# Side-chain swaps in a minibinder for a WXG100 protein

The target is a WXG100 family type VII secretion target from an unclassified Microbacterium.

Target sequence: MTLDLSDDIAGVDAAIGRLARVQTGLGDVRLRAVGLARETDWQSSAAQAFRDAVDVWVEGIARLDPPMEHLRERLMQTRDRLESTWVPDP

Starting binder sequence: MRRERTEEEREALRKSRLILEAAEEVLERALPELPLREEKKEEVRELYRRGRELFAEALELMSPEEQVRFFEENAEFNREFVERVERALRRR

The two are predicted to dock like this:
Amino acid sequence: MTLDLSDDIAGVDAAIGRLARVQTGLGDVRLRAVGLARETDWQSSAAQAFRDAVDVWVEGIARLDPPMEHLRERLMQTRDRLESTWVPDP
Amino acid sequence: MRRERTEEEREALRKSRLILEAAEEVLERALPELPLREEKKEEVRELYRRGRELFAEALELMSPEEQVRFFEENAEFNREFVERVERALRRR
Repeated sequence: MTLDLSDDIAGVDAAIGRLARVQTGLGDVRLRAVGLARETDWQSSAAQAFRDAVDVWVEGIARLDPPMEHLRERLMQTRDRLESTWVPDP
Repeated sequence: MRRERTEEEREALRKSRLILEAAEEVLERALPELPLREEKKEEVRELYRRGRELFAEALELMSPEEQVRFFEENAEFNREFVERVERALRRR
């Protein structure tokens, strides 16, 4: 029947789910990091160094956004293709 | 998951992870000097750990070719990041 196709679709769906959780988690980490940096609004040199480091760390994480969105698009296209090839002849 | 990577692809993945590890080391040096309660400092440490875990998982979802491309596109940023943060911390 469609066990092989179901396995392929199930695998793609699992990857989409993992990607969605990672994208959400990275967004949450970035928001929390910004919040913590704002809580260190003191005029000490250590607080400024901390805020600078957080800004760079957040930028490093944000560099994952474009490749992850591209990956999501490829996974969605793959899923659509698998669904289309499963539909019996018109 | 179990697709074999070339040695170049394995090195690219390792280097990409080192970016976050270097940033975390710099943040760890600054954290002791902040007038924060220990509970808040632990919250910062947990945030580092979670970010690193998520970064690694994101890289693992990419194909080997995407991983190499990611490293190549961010190599200049990585070098500049290390230099800027180390310079800033050396002054403090």

Nothing here is measured: all structures and all effects on binding are a model's predictions.

## Leu27 to Tyr

Leu27, in the binder's first helix, rests against the target's Phe50 and Ala53. How would a swap to Tyr change predicted engagement with the target?

Result: Predicted engagement is about the same, so the starting sequence remains the working design. Tyr27 keeps both contacts and also reaches target Val54 and Trp57, while binder Arg91 gains a salt bridge to target Asp52. The larger ring seems to fit this hydrophobic patch without adding a clear advantage.

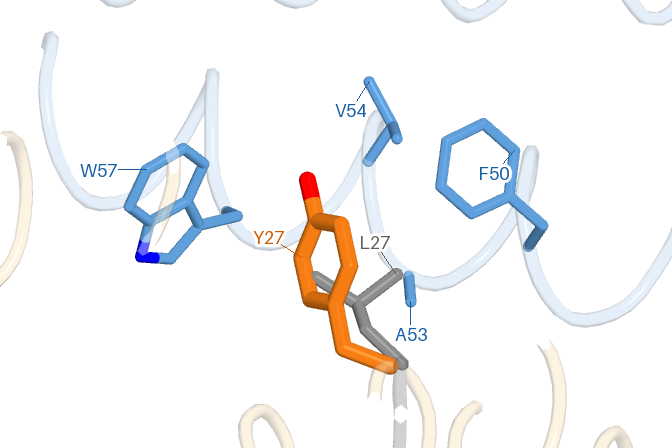
Leu27 to Tyr, with the old side chain gray, the new one orange, and target Phe50, Ala53, Val54 and Trp57 blue. Here and below, any dashes link polar atoms that lie close in one sampled model; a bond that most other predictions lack is treated as absent in the text.

## Glu66 to Arg

Glu66, in the binder's third helix, forms a salt bridge with target Arg74. Would Arg here make modelled binding worse or better?

Result: Neither, and the swap is not kept. Arg66 puts a positive charge near the positive Arg74 at no clear cost, suggesting that the original bridge contributes little.

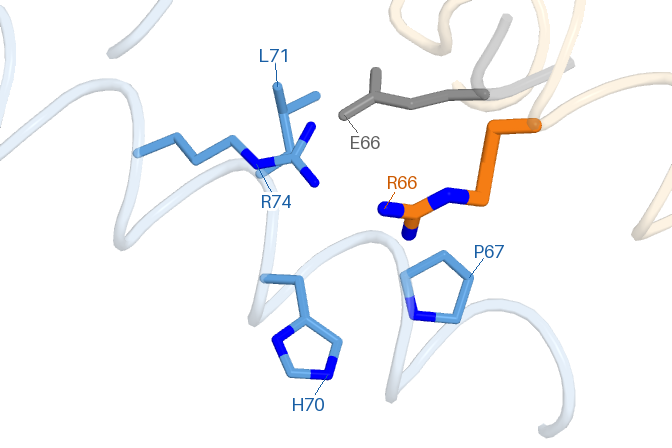
Glu66 to Arg, with target Pro67, His70, Leu71 and Arg74.

## Phe77 to Asp

Phe77, in the binder's third helix, lies across target Glu59, Gly60 and Arg63. Is the prediction for Asp a gain, a loss or no change?

Result: Essentially no change, and Phe77 stays. Asp77 touches only Arg63, forming a salt bridge, and a hydrogen bond to that arginine passes from binder Asn74 to Asn78. The charge pair may offset the lost ring contacts.

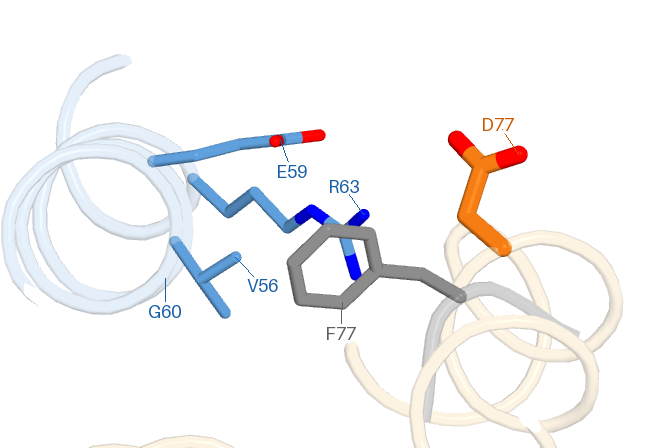
Phe77 to Asp, with target Val56, Glu59, Gly60 and Arg63.

## Lys40 to Ile and Glu66 to Leu

Lys40, in the binder's second helix, makes a salt bridge with target Glu39, as binder Glu66 does with target Arg74. How does a variant with Ile40 and Leu66 compare with the working design in predicted affinity?

Result: It falls short, and neither swap is kept. Both bridges give way to nonpolar contacts, Ile40 with target Leu36 and Leu66 with target Pro67. Since position 66 tolerates Arg, losing Lys40 is the likelier cause, but no variant isolates it.

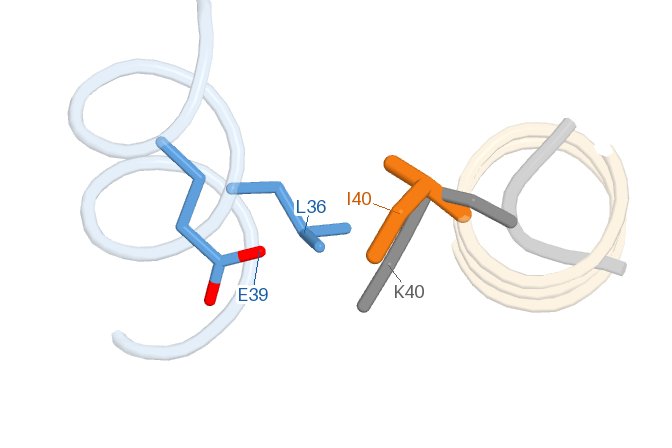
Lys40 to Ile, with target Leu36 and Glu39.

## Leu36 to Val

The binder's own Leu36, in the loop after its first helix, touches target Trp42. Where does the prediction place a swap to Val: stronger binder, weaker binder or no change?

Result: No real change, so Leu stays. The shorter Val36 has no lasting target contact, and binder Leu34 loses touch with target Ala47. These loop contacts appear dispensable in this design.

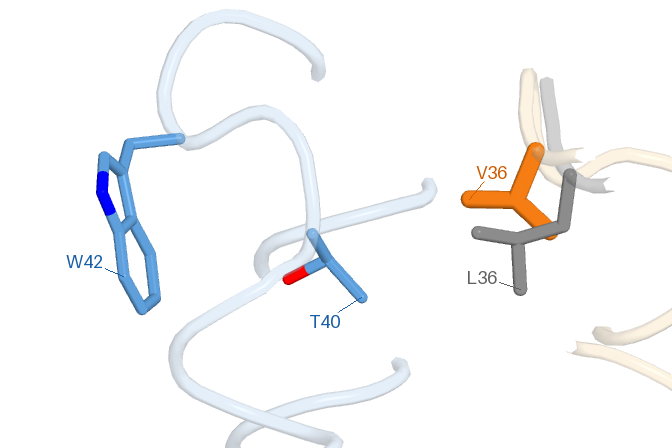
Leu36 to Val, with target Thr40 and Trp42.

## Leu61 to Tyr

Leu61 ends the binder's second helix, against target Arg18 and Leu19. What is the call on Tyr here: keep, cut or indifferent?

Result: Cut; predicted binding worsens. Tyr61 hydrogen-bonds to Arg18 and touches target Leu71, but leaves Leu19. The new polar contact probably fails to make up for leucine's hydrophobic fit.

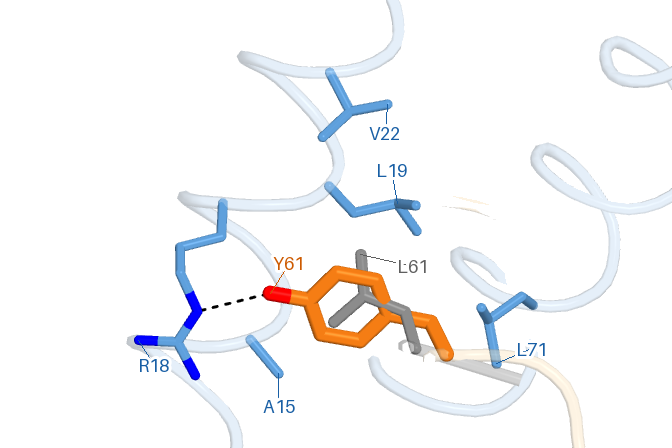
Leu61 to Tyr, with target Arg18, Leu19, Val22 and Leu71.

## Leu27 to Tyr and Phe81 to Trp

Binder Leu27 meets target Phe50 and Ala53, while Phe81, in the binder's third helix, meets target Val56. How would Tyr27 and Trp81 together change engagement?

Result: Computed engagement holds about level, and neither swap is carried forward. Tyr27 now lies against target Val54 and Trp57 instead. Trp81 still touches Val56 and adds a hydrogen bond to its backbone. Larger rings seem tolerated here but unrewarded.

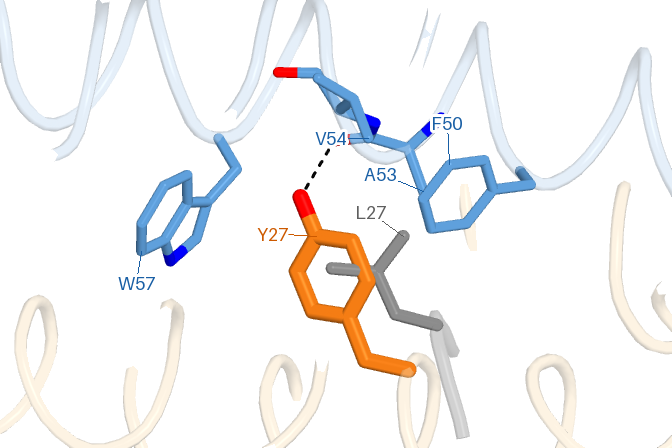
Leu27 to Tyr in the paired variant, with target Phe50, Ala53, Val54 and Trp57.

## Glu33 to Met

Glu33, at the end of the binder's first helix, contacts target Ala46. Would Met be expected to make binding worse or better?

Result: Neither better nor worse, so Glu33 remains. Met33 only grazes Ala46, probably burying too little of its hydrophobic surface to matter.

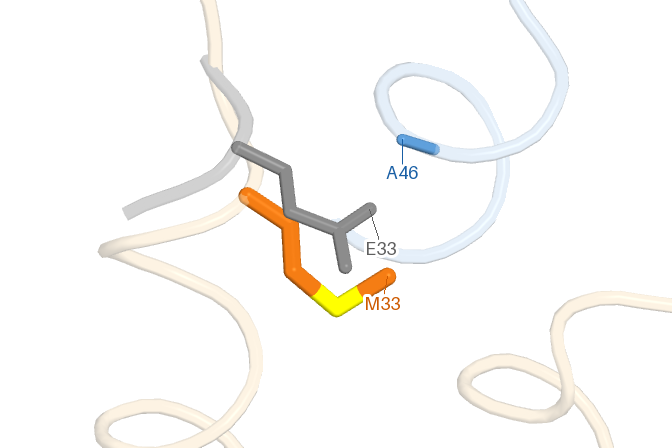
Glu33 to Met, with target Ala46.

## Leu20 to Trp

Leu20, in the binder's first helix, leans on target Trp57. Does Trp bring a predicted gain, a loss or no change?

Result: No appreciable change, and the swap is dropped. Trp20 keeps Trp57 and reaches target Gly60, while binder Pro35 and Leu36 lose target Trp42. The gains and losses may cancel.

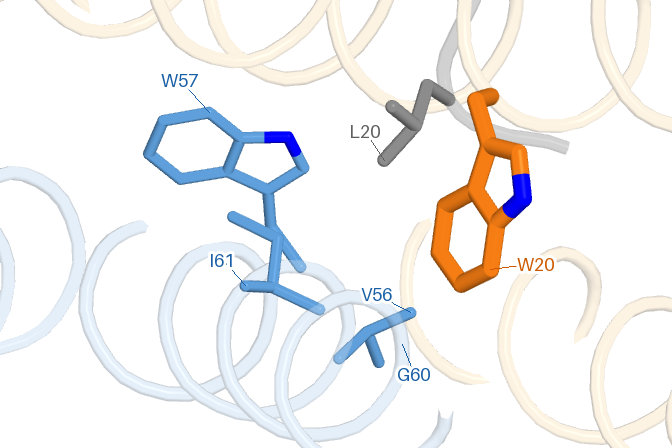
Leu20 to Trp, with target Val56, Trp57, Gly60 and Ile61.

## Glu57 to Asn

Glu57, in the binder's second helix, forms a salt bridge with target Arg18 and touches target Val22. How does the Asn variant compare with the working design in modelled affinity?

Result: It matches closely, and Glu57 stays. The shorter, neutral Asn57 loses the bridge and only brushes Val22. This bridge also seems to add little, perhaps because water competes for the charges.

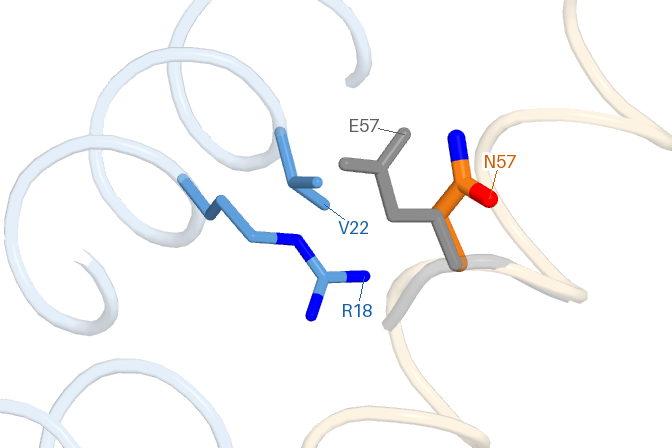
Glu57 to Asn, with target Arg18 and Val22.

## Tyr48 to Met and Glu80 to Arg

Tyr48, in the binder's second helix, just skims target Trp57, and Glu80, in its third, has no persistent target contact. With Met48 and Arg80, is the binder predicted to be stronger, weaker or unchanged?

Result: Stronger, and both swaps enter the working design. Met48 still only skims Trp57, and Arg80 finds no stable partner on the target. Binder Glu43 gains a salt bridge to target Arg32, but that also appears in variants that do not improve. The contacts do not explain this gain, and neither swap can be credited alone.

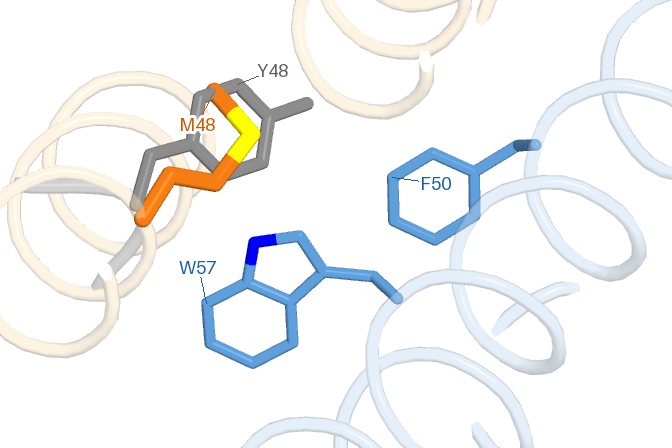
Tyr48 to Met, with target Phe50 and Trp57.

## Phe70 to Glu

Phe70, in the binder's third helix, sits against target Arg63, Leu64 and Pro67. Is a swap to Glu one to keep, one to cut, or indifferent?

Result: Keep; predicted binding improves, and Glu70 joins the working design. It retains Leu64 and Pro67 but leaves Arg63, and the binder shifts on the target. Binder Glu73 now forms a salt bridge with Arg63, and binder Arg80 and Phe81 reach target Val56 and Ala53, respectively. Binder Leu20, Ala23 and Glu24 let go of target Trp57. Removing the ring may let the third helix settle more favorably.

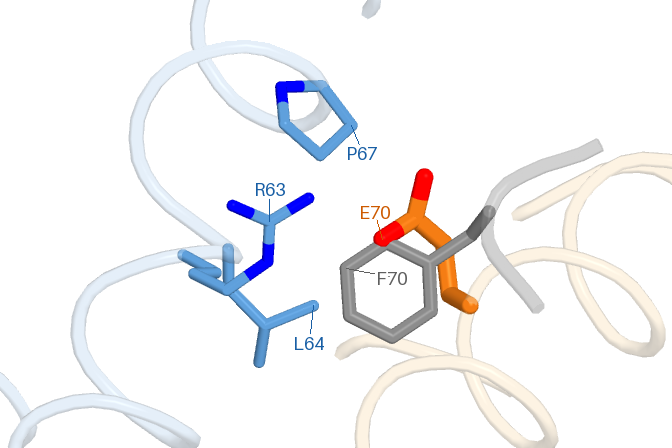
Phe70 to Glu, with target Arg63, Leu64 and Pro67.

## Leu54 to Ala

Leu54, in the binder's second helix, nestles against target Gly25 and Leu26. How would trimming it to Ala change engagement?

Result: It greatly weakens predicted engagement, so Leu54 stays. Ala54 reaches only Leu26, and the binder moves, its Arg80, Arg84 and Val85 losing target Val56, Ala53 and Phe50, respectively. Glycine leaves a hollow on a helix surface, which leucine probably fills and alanine cannot.

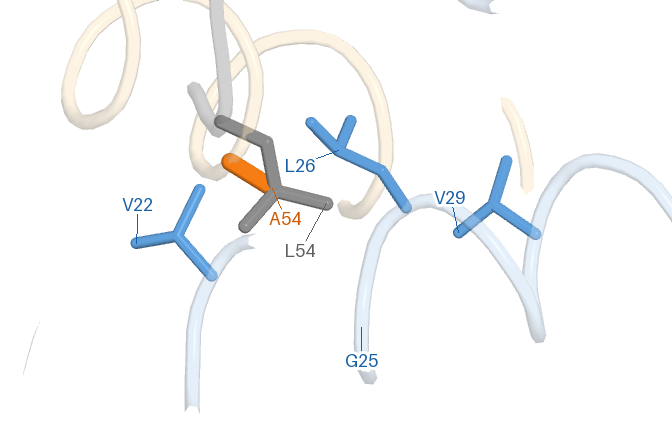
Leu54 to Ala, with target Val22, Gly25, Leu26 and Val29.

## Phe77 to Ala

In the working design, binder Phe77 now covers target Val56, Glu59, Gly60 and Arg63. Would Ala make modelled binding worse or better?

Result: Far worse, and the swap is discarded. Ala77 makes no lasting target contact. Binder Glu73 also loses its bridge to Arg63, and binder Arg80 and Phe81 lose target Val56 and Trp57. The ring over Gly60 appears to steady this stretch of helix. Asp may have been tolerated earlier because it paired with Arg63, or because the binder then sat differently.

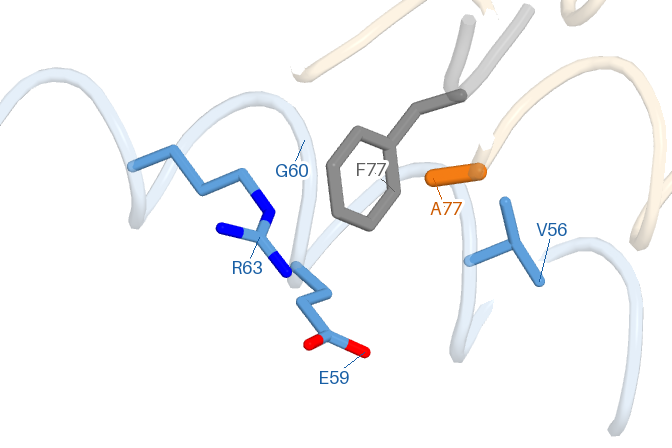
Phe77 to Ala, with target Val56, Glu59, Gly60 and Arg63.

## Phe77 to His

Binder Phe77 spans the same target patch, from Val56 to Arg63. Does a swap to His give a computed gain, a loss or no change?

Result: A large loss, so Phe77 remains. His77 touches target Glu59 and Gly60 but misses Val56 and Arg63, although binder Glu70 gains a salt bridge to Arg63. In the binder's present orientation, a smaller, more polar ring seems unable to cover the patch.

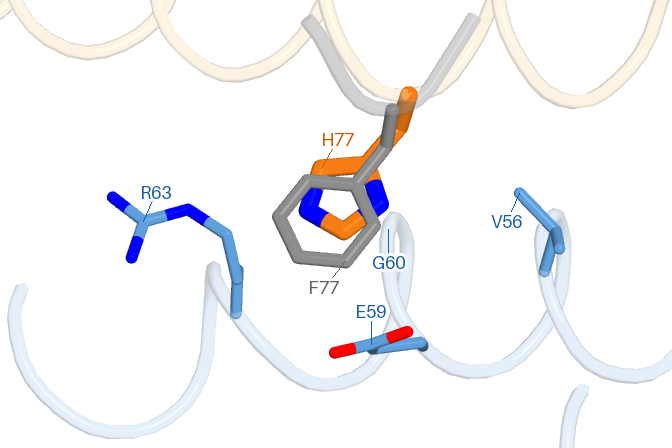
Phe77 to His, with target Val56, Glu59, Gly60 and Arg63.

## Glu60 to Tyr

Glu60, in the binder's second helix, forms a salt bridge with target Arg18. How does the Tyr variant compare with the working design in predicted affinity?

Result: It outperforms the working design and replaces it. Tyr60 lies against Arg18, which still pairs with binder Glu57. Aromatic rings often associate well with arginine, so Tyr may offer more than another acid does. Farther away, binder Leu36 gains target Ala47 and Phe50, and binder Arg37 bridges to target Glu39, which may also contribute.

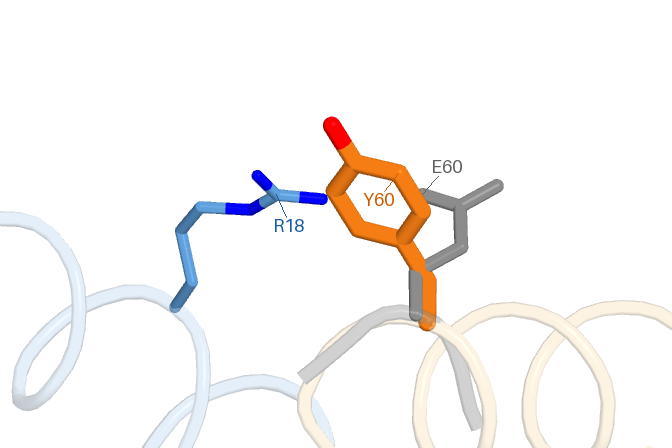
Glu60 to Tyr, with target Arg18.

## What this target wants from a binder

The best design carries Tyr48 to Met, Glu60 to Tyr, Phe70 to Glu and Glu80 to Arg, and is predicted to bind far better than the start, with a confidently modelled interface.

Final sequence: MRRERTEEEREALRKSRLILEAAEEVLERALPELPLREEKKEEVRELMRRGRELFAEALYLMSPEEQVREFEENAEFNRRFVERVERALRRR

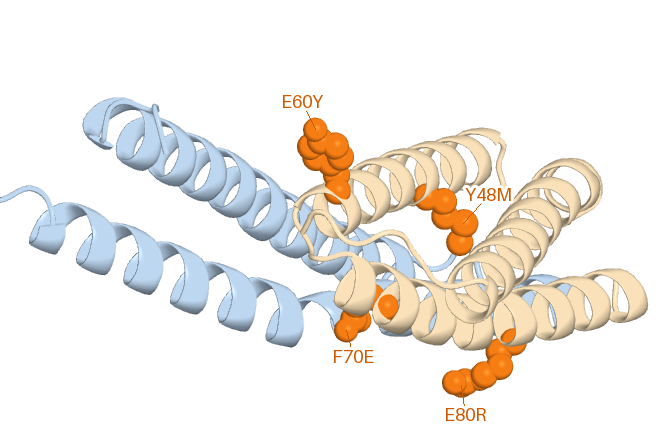
The final complex, with the target pale blue, the binder pale orange and the side chains that differ from the start as orange spheres.

The predictions favor an interface carried mainly by the binder's second and third helices, with substantial hydrophobic side chains over the target's helical glycines: Leu54 at Gly25 and Phe77 at Gly60. Around target Arg18 and Leu19, they favor an aromatic residue at binder position 60 and leucine at 61. They prefer Glu to Phe at binder position 70, and favor Met48 with Arg80, tested only as a pair. Binder Lys40, facing target Glu39, is probably worth keeping positive.

The swaps to avoid, by these predictions, are Ala at binder position 54, Ala or His at 77, Tyr at 61, and Ile40 combined with Leu66. In the starting design, larger rings at 20, 27 and 81 offer no clear benefit, and the salt bridges from 57 and 66 are individually dispensable, so a contact gained or lost is not by itself a guide to predicted binding.